User: The target is the LpdD-like chaperone-like domain-containing protein from Eubacteriales: MIQIGSGRSWVAMDWHFVGEDLYVSIIGGETPHIGAAALAHRESGRTDVHTLSVPGHREEALTRFCAEDICRATGRTVLVNCGIHIDQASAQEISLLCDHVRALEQQLLLSLQ

The starting antibody Fv, numbered sequentially along each chain: VH: EVQLVQSGAEVKKPGSSVKVSCKASGGSFSSEEISWVRQAPGQGLEWMGGIIPIFDKTNYAQKFQGRVTITADESTSTAYMELSSLRSEDTAVYYCARLYSVALGVIDSWGQGTLVTVSS VL: NFMLTQPHSVSESPGKTVTISCTRSSGSIDDSDVYWYQQRPGSAPTTVIYRLGEHSSGVPDRFSGSIDSSSNSASLTISGLKTEDEADYYCQSFDVSTQRLVFGGGTKLTVL

Computed backbone of the complex, before any changes:
Amino acid sequence: MIQIGSGRSWVAMDWHFVGEDLYVSIIGGETPHIGAAALAHRESGRTDVHTLSVPGHREEALTRFCAEDICRATGRTVLVNCGIHIDQASAQEISLLCDHVRALEQQLLLSLQ
Amino acid sequence: EVQLVQSGAEVKKPGSSVKVSCKASGGSFSSEEISWVRQAPGQGLEWMGGIIPIFDKTNYAQKFQGRVTITADESTSTAYMELSSLRSEDTAVYYCARLYSVALGVIDSWGQGTLVTVSS
Amino acid sequence: NFMLTQPHSVSESPGKTVTISCTRSSGSIDDSDVYWYQQRPGSAPTTVIYRLGEHSSGVPDRFSGSIDSSSNSASLTISGLKTEDEADYYCQSFDVSTQRLVFGGGTKLTVL
């Protein structure tokens, strides 16, 4: 498990291989709980993404983003689940959260080499 | 293949603003980062900032903080860079560039460039 | 914050091998990948991609990149030099602490 930030800006990431494919778990914020999942795969030079979301949760965009980006970067089929939650997040808090997710993805990619 | 097509050359007076457009095709624009990089005559590449459209997430180089505004329109797959309070030192070719992967941080596509000339 | 330092110019004869260095000023070169771009006179940069994923490379095998942790540097090596390789070359890395791209100052390659 890798992590960055604290409190409302905290994000952690863990992963497991399923053969050559990846399963990635992302959690964060103060009250994390799973709100979305996305499966991304390469097909004919493009990335296809399929998402599931829990009603009343808004993590779908972040989950889709992570699944697409990791899939493009690795060329692997990837399933991402995302449990990041911050009540009434400000624009600045969302921006910092995006920076933290990007940094953790970079650490993941380096570890897969 | 992602292609980036930029707006045409502009001549501007000091103190004015310029807004350069960058239309992307062939990618999933919303989840990709579009960066802006400029090059003054005879000089190297200088990163100005970038945007991830789906989050409206911008990041700016410290040098341009307060003068640059980067936006995106997902419905047209178009990013914009606006630079205000122009000076003669802002004369440069302005490139948009697409990161293949936001996490990798590698540019895989460059626009053709937009010459902005700032003169009296 | 870090800088990437490149030699201002390098030159070599056709058919030979040249190496362009890119030295990181602070922190470790291993903290993020290093990428290279080619810019011919009057043209937009193009990516020299030696770690190809899902996008078309188009880059000949004679272009290669390497990392030297002991000197805190990256290198672009071009073997079998051709006159068409005459261009400016830029290294680029990512500052993880600020989430910003960092370019080297550029190196003018002359093929004599």

All structures and binding effects here are predictions, not experimental findings.

Would I regret ordering heavy F55L with heavy V102W?

Reply: Probably; predicted binding gets far worse. In the starting design, our baseline, heavy Phe55 in CDR-H2 rests against target Ala61, Leu62, Phe65 and Cys98, while heavy Val102 in CDR-H3 meets target Phe65 and Arg102. The variant cannot be placed reliably. Tryptophan may be too bulky, but the pair doesn't isolate its effect.

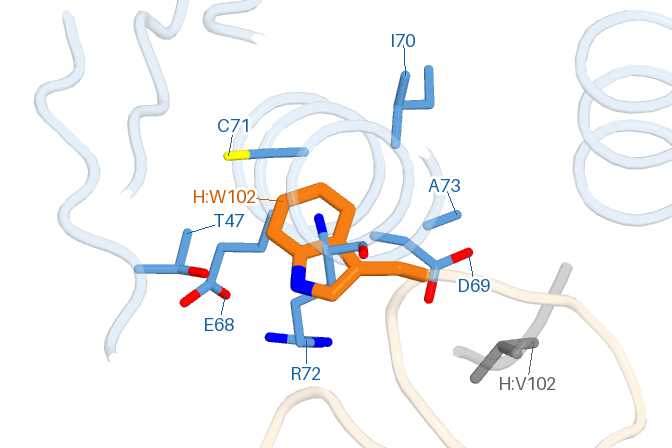
Heavy V102W overlaid on the baseline pose near target Asp69, Arg72 and Ala73, with the old side chain gray, the new one orange and target residues blue. Only one of the repeated predictions is pictured each time, with dashes for its possible hydrogen bonds; the discussion ignores those that don't recur across predictions.

User: Does heavy S101M with light F94H undermine what the baseline does well?

Reply: Yes, severely, in the prediction. Heavy Ser101 in CDR-H3 hydrogen-bonds to target Asp69 and touches Ala73; light Phe94 in CDR-L3 lies against target Arg102 and Gln106. No dependable pose emerges for the variant. Methionine lacks serine's hydroxyl, a plausible cost, though either mutation could be responsible.

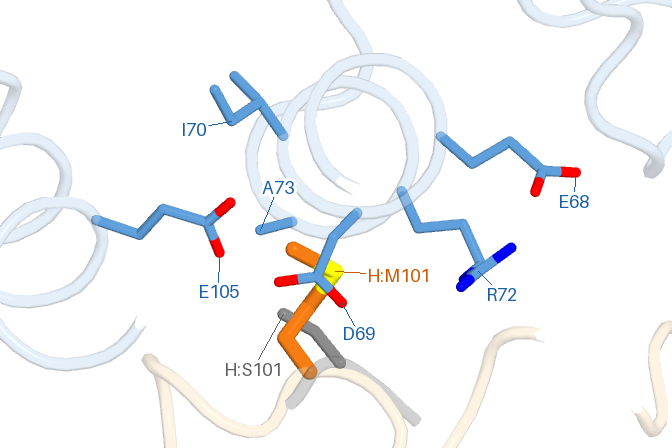
Heavy S101M overlaid on the baseline pose near target Asp69 and Ala73.

User: Quick sanity check on heavy F55L alone: gain, loss, or wash?

Reply: A predicted loss. The antibody adopts a different pose, with leucine touching target Gln107 instead of the hydrophobic patch around Phe65. In this background, the larger ring may help hold the antibody in place.

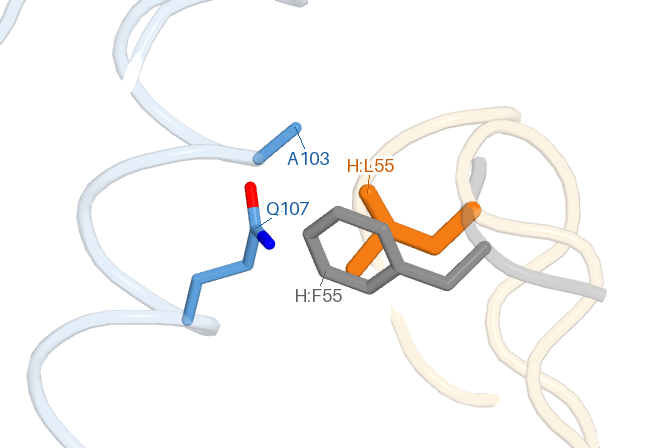
Heavy F55L near target Ala103 and Gln107, with the old binder overlaid on the new pose.

User: Predict the effect of heavy L99R on complex formation.

Reply: It is predicted to be strongly disfavoured. Heavy Leu99 in CDR-H3 only grazes target Arg102, and the variant has no trustworthy pose. Arginine might repel that target residue or disturb the loop's shape.

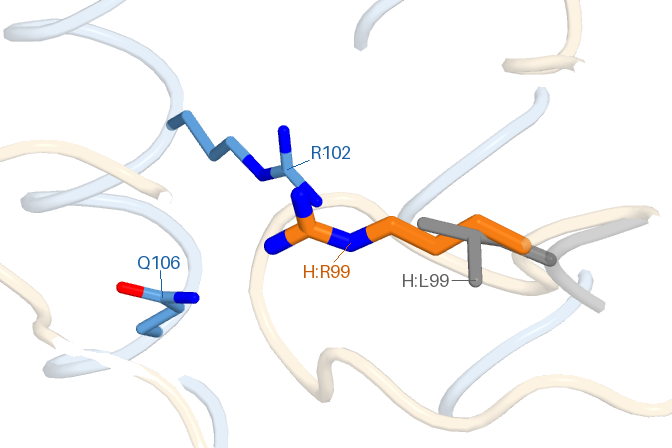
Heavy L99R overlaid on the baseline pose near target Arg102 and Gln106.

User: Could heavy S101N with light Q99N weaken the interaction?

Reply: Yes, it is expected to weaken it greatly. In the baseline, heavy Ser101 bonds to target Asp69, and light Gln99 in CDR-L3 contacts target Asp99 and Arg102. The variant's placement is uncertain. Asparagine may crowd the first site or fall short at the second.

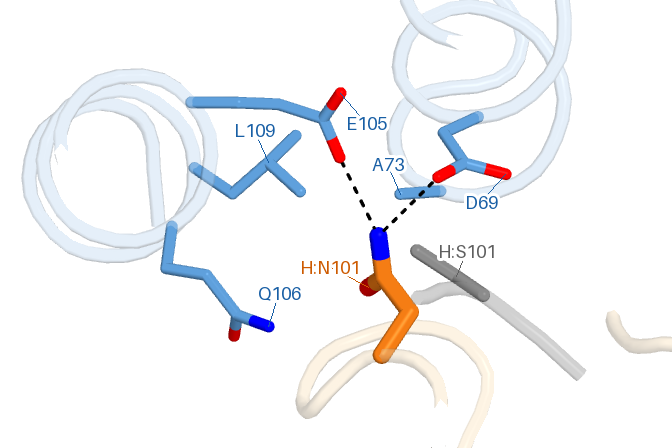
Heavy S101N with target Asp69, Ala73 and Glu105.

User: Is light E54W something I'd regret ordering?

Reply: No, predicted binding improves. Light Glu54 in CDR-L2 forms a salt bridge with target Arg42; tryptophan gives that up to lie against target Ala73 and Thr74. Covering this helix end with a broad ring seems worth more than the charge pair. This becomes the baseline.

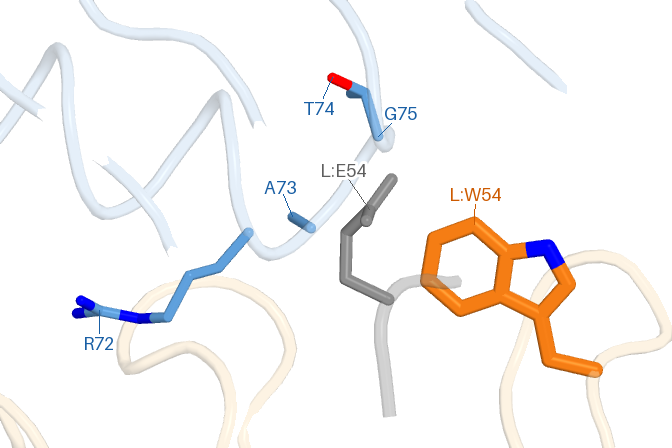
Light E54W near target Arg72, Ala73, Thr74 and Gly75, with the old binder overlaid on the new pose.

User: Does light D33F undermine that baseline?

Reply: No, it is predicted to build on it. Light Asp33 in CDR-L1 scarcely reaches target Leu110, whereas phenylalanine contacts Leu109, Leu110 and Gln113. A nonpolar ring plausibly suits those leucines better than a carboxylate does. Heavy Ile54 loses contact with target Ala61, light Phe94 with target Gln106, and light Gln99 loses a hydrogen bond to target Arg102. Even so, the mutation carries forward.

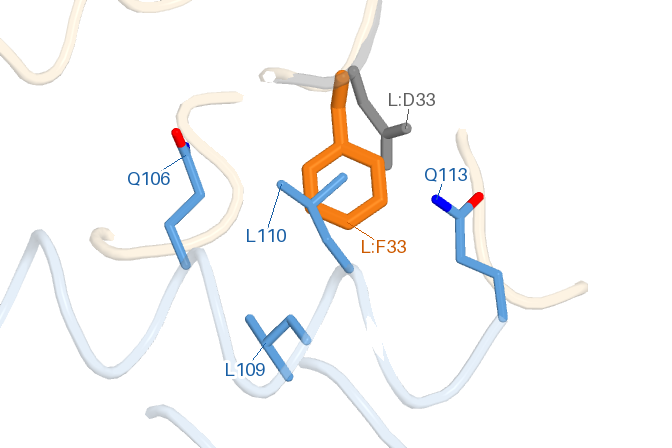
Light D33F with target Leu109, Leu110 and Gln113.

User: Heavy L104R with light D31N: gain, loss, or wash?

Reply: A computed wash, so neither is kept. Heavy Leu104 in CDR-H3 touches target Ala73 and Leu109; arginine keeps only Ala73, adding a hydrogen bond to its backbone. Light residue 31 in CDR-L1 skims target Gln106 and Leu110 either way. Heavy Ile54 regains target Ala61, while heavy Ser28 and Ser101 lose hydrogen bonds to target Glu68 and Asp69, respectively. These changes may cancel.

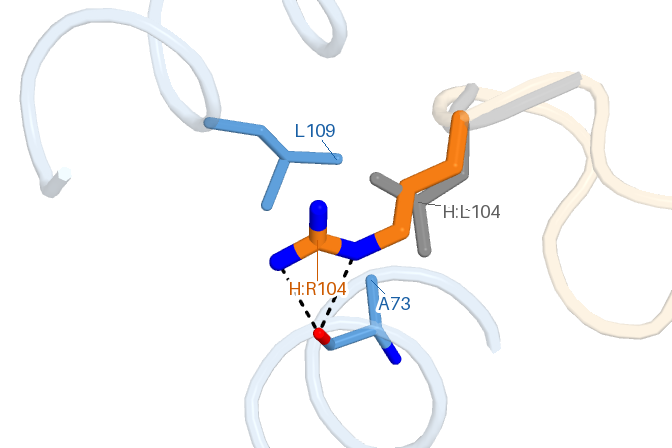
Heavy L104R with target Ala73 and Leu109.

User: What is the prediction for light V96Q on complex formation?

Reply: It is predicted to be essentially unaffected. Light Val96 in CDR-L3 contacts target Ala103 and Gln106. Glutamine retains only Gln106, while light Gln99 gains contact with target Arg102, perhaps compensating. Valine stays.

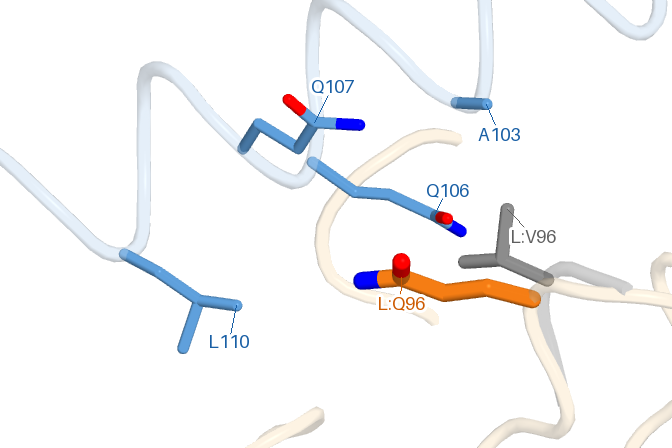
Light V96Q with target Ala103 and Gln106.

User: Could light D30G weaken the interaction?

Reply: Unlikely; modelled binding stays similar. This CDR-L1 position only brushes target Leu110 with either residue, suggesting the side chain contributes little. Light Trp54 picks up contact with target Arg72, but the baseline stands.

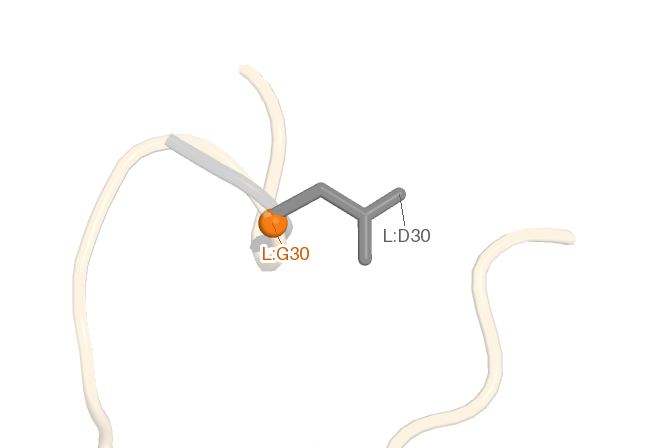
Light D30G, with no target residue close enough to draw.

User: Would I regret ordering light R51N with light F94W?

Reply: Not really; predicted binding is about unchanged. Neither arginine nor asparagine at light position 51 in CDR-L2 engages the target consistently. Light Trp94 leans on target Arg102 as phenylalanine does, so the larger ring finds no new partner. Neither mutation is kept.

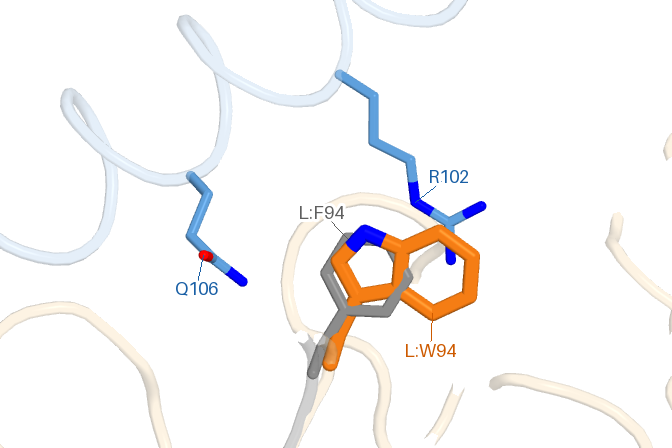
Light F94W with target Arg102 and Gln106.

User: Does heavy F55L with light F94I undermine the baseline?

Reply: No, the pair improves predicted binding, and both carry forward. Heavy Leu55 holds target Ala61, Leu62 and Phe65 but drops Cys98. Light Ile94 leaves target Arg102 and only grazes Gln106. Meanwhile, heavy Asn59 gains a hydrogen bond to target Asp99, and light Gln99 gains one to target Gln106 plus contact with Arg102, although light Val96 loses target Ala103.

Smaller side chains may let their neighbours settle closer. However, heavy F55L alone fares worse on the starting design, and light F94I is never isolated, so neither earns the credit individually.

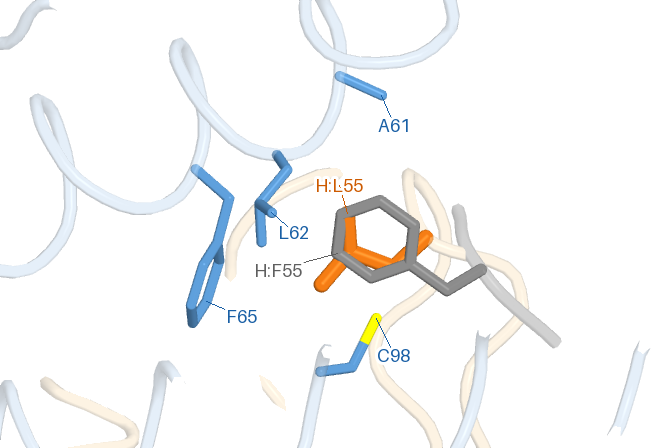
Heavy F55L with target Ala61, Leu62, Phe65 and Cys98.

User: Quick check on light L52V: gain, loss, or wash?

Reply: A predicted wash. Both residues sit at the fringe of contact with target Ala73, so shortening this CDR-L2 side chain probably sacrifices little. Leucine stays.

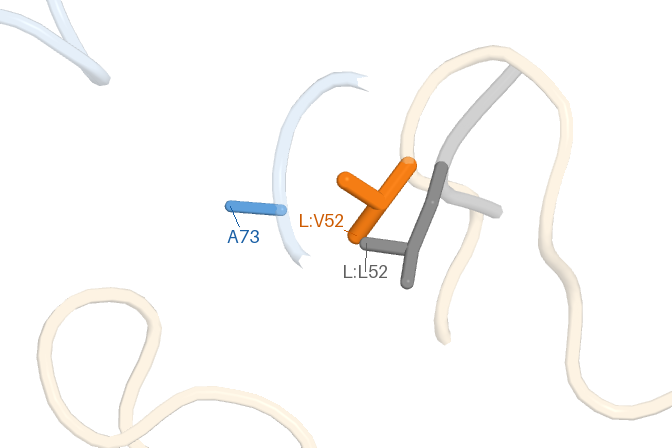
Light L52V with target Ala73.

User: Predict how heavy V102R affects complex formation.

Reply: It is predicted to be disfavoured. Arginine preserves valine's contacts with target Phe65 and Arg102 and its backbone hydrogen bond to Asp69. But it brings a positive charge beside the target's Arg102, and repulsion may contribute to the loss. Valine stays.

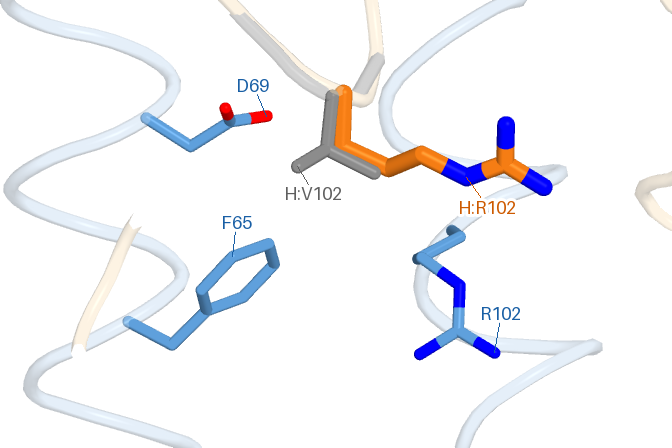
Heavy V102R with target Phe65, Asp69 and Arg102.

User: Could heavy V102M with light W54R weaken the interaction?

Reply: Yes, weaker binding is expected, so the baseline holds. Methionine keeps valine's contacts. Light Trp54 covers target Arg72, Thr74 and Gly75 and hydrogen-bonds to the Thr74 backbone, whereas arginine finds no lasting contact. Heavy Ala103 gains target Leu109, but heavy Asn59 loses its bond to target Asp99. Losing the ring is a plausible cause, though methionine's length could also matter.

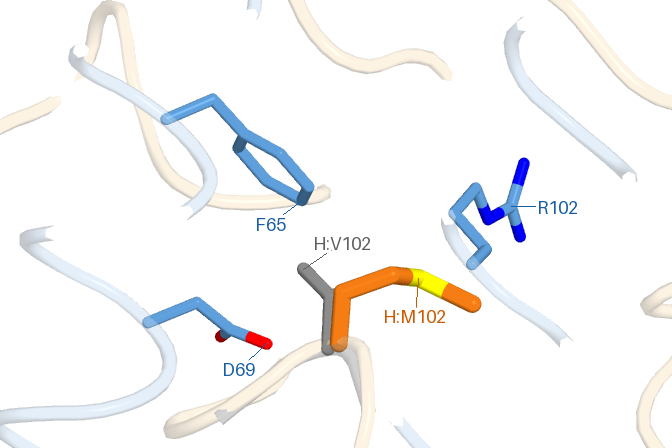
Heavy V102M with target Phe65, Asp69 and Arg102.

User: Is heavy S31W something I'd regret ordering?

Reply: Probably; predicted binding gets worse. Heavy Ser31 in CDR-H1 hydrogen-bonds to target Glu68 and Arg72. Tryptophan instead rests on target Ala61, Arg64 and Phe65, and heavy Asn59 loses its bond to target Asp99. The added packing apparently cannot repay the lost polar contacts, so serine stays.

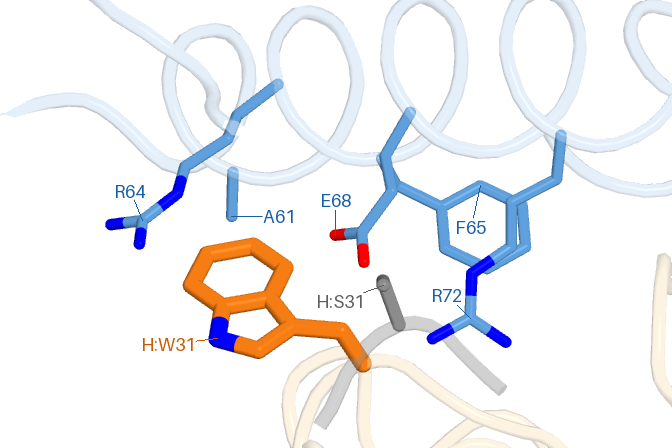
Heavy S31W with target Ala61, Arg64, Phe65, Glu68 and Arg72.

User: Which design comes out best, and what does this target want?

Reply: The best carries heavy F55L with light D33F, E54W and F94I, and is predicted to bind far better than the start: VH: EVQLVQSGAEVKKPGSSVKVSCKASGGSFSSEEISWVRQAPGQGLEWMGGIIPILDKTNYAQKFQGRVTITADESTSTAYMELSSLRSEDTAVYYCARLYSVALGVIDSWGQGTLVTVSS VL: NFMLTQPHSVSESPGKTVTISCTRSSGSIDDSFVYWYQQRPGSAPTTVIYRLGWHSSGVPDRFSGSIDSSSNSASLTISGLKTEDEADYYCQSIDVSTQRLVFGGGTKLTVL

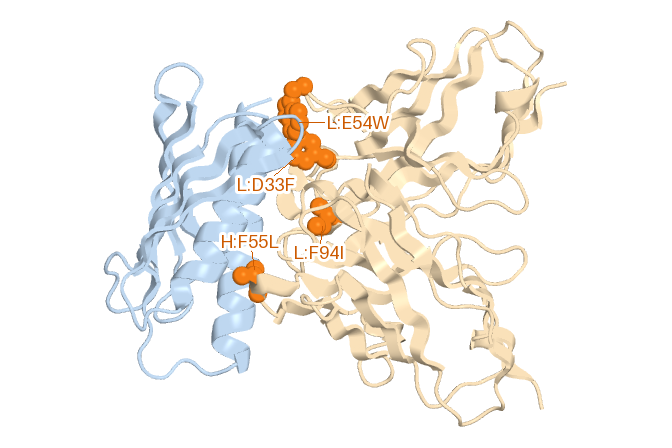
The final complex, with the target pale blue, the binder pale orange and side chains that differ from the start as orange spheres.

The predictions favour a compact CDR-H3 against the target's helices. Heavy Ser101 and the backbones of heavy Val102 and Ala103 hydrogen-bond to target Asp69, while heavy Leu104 covers target Ala73 and Leu109. Around them, small, polar heavy Ser31 bonds to target Glu68 and Arg72, and heavy Glu32, Glu33 and Lys57 pair with the opposite charges of target Arg72, Arg102 and Asp99, respectively.

They also favour aromatic over acidic side chains at two sites: light Phe33 on target Leu109 and Leu110, and light Trp54 around target Thr74. Heavy position 55 supplies hydrophobic contact near target Phe65, with leucine favoured only alongside light Ile94 and those two aromatics.

They argue against extra positive charge near target Arg102 and against larger side chains at heavy positions 31, 102 and probably 101, though that last position changes only in paired mutations.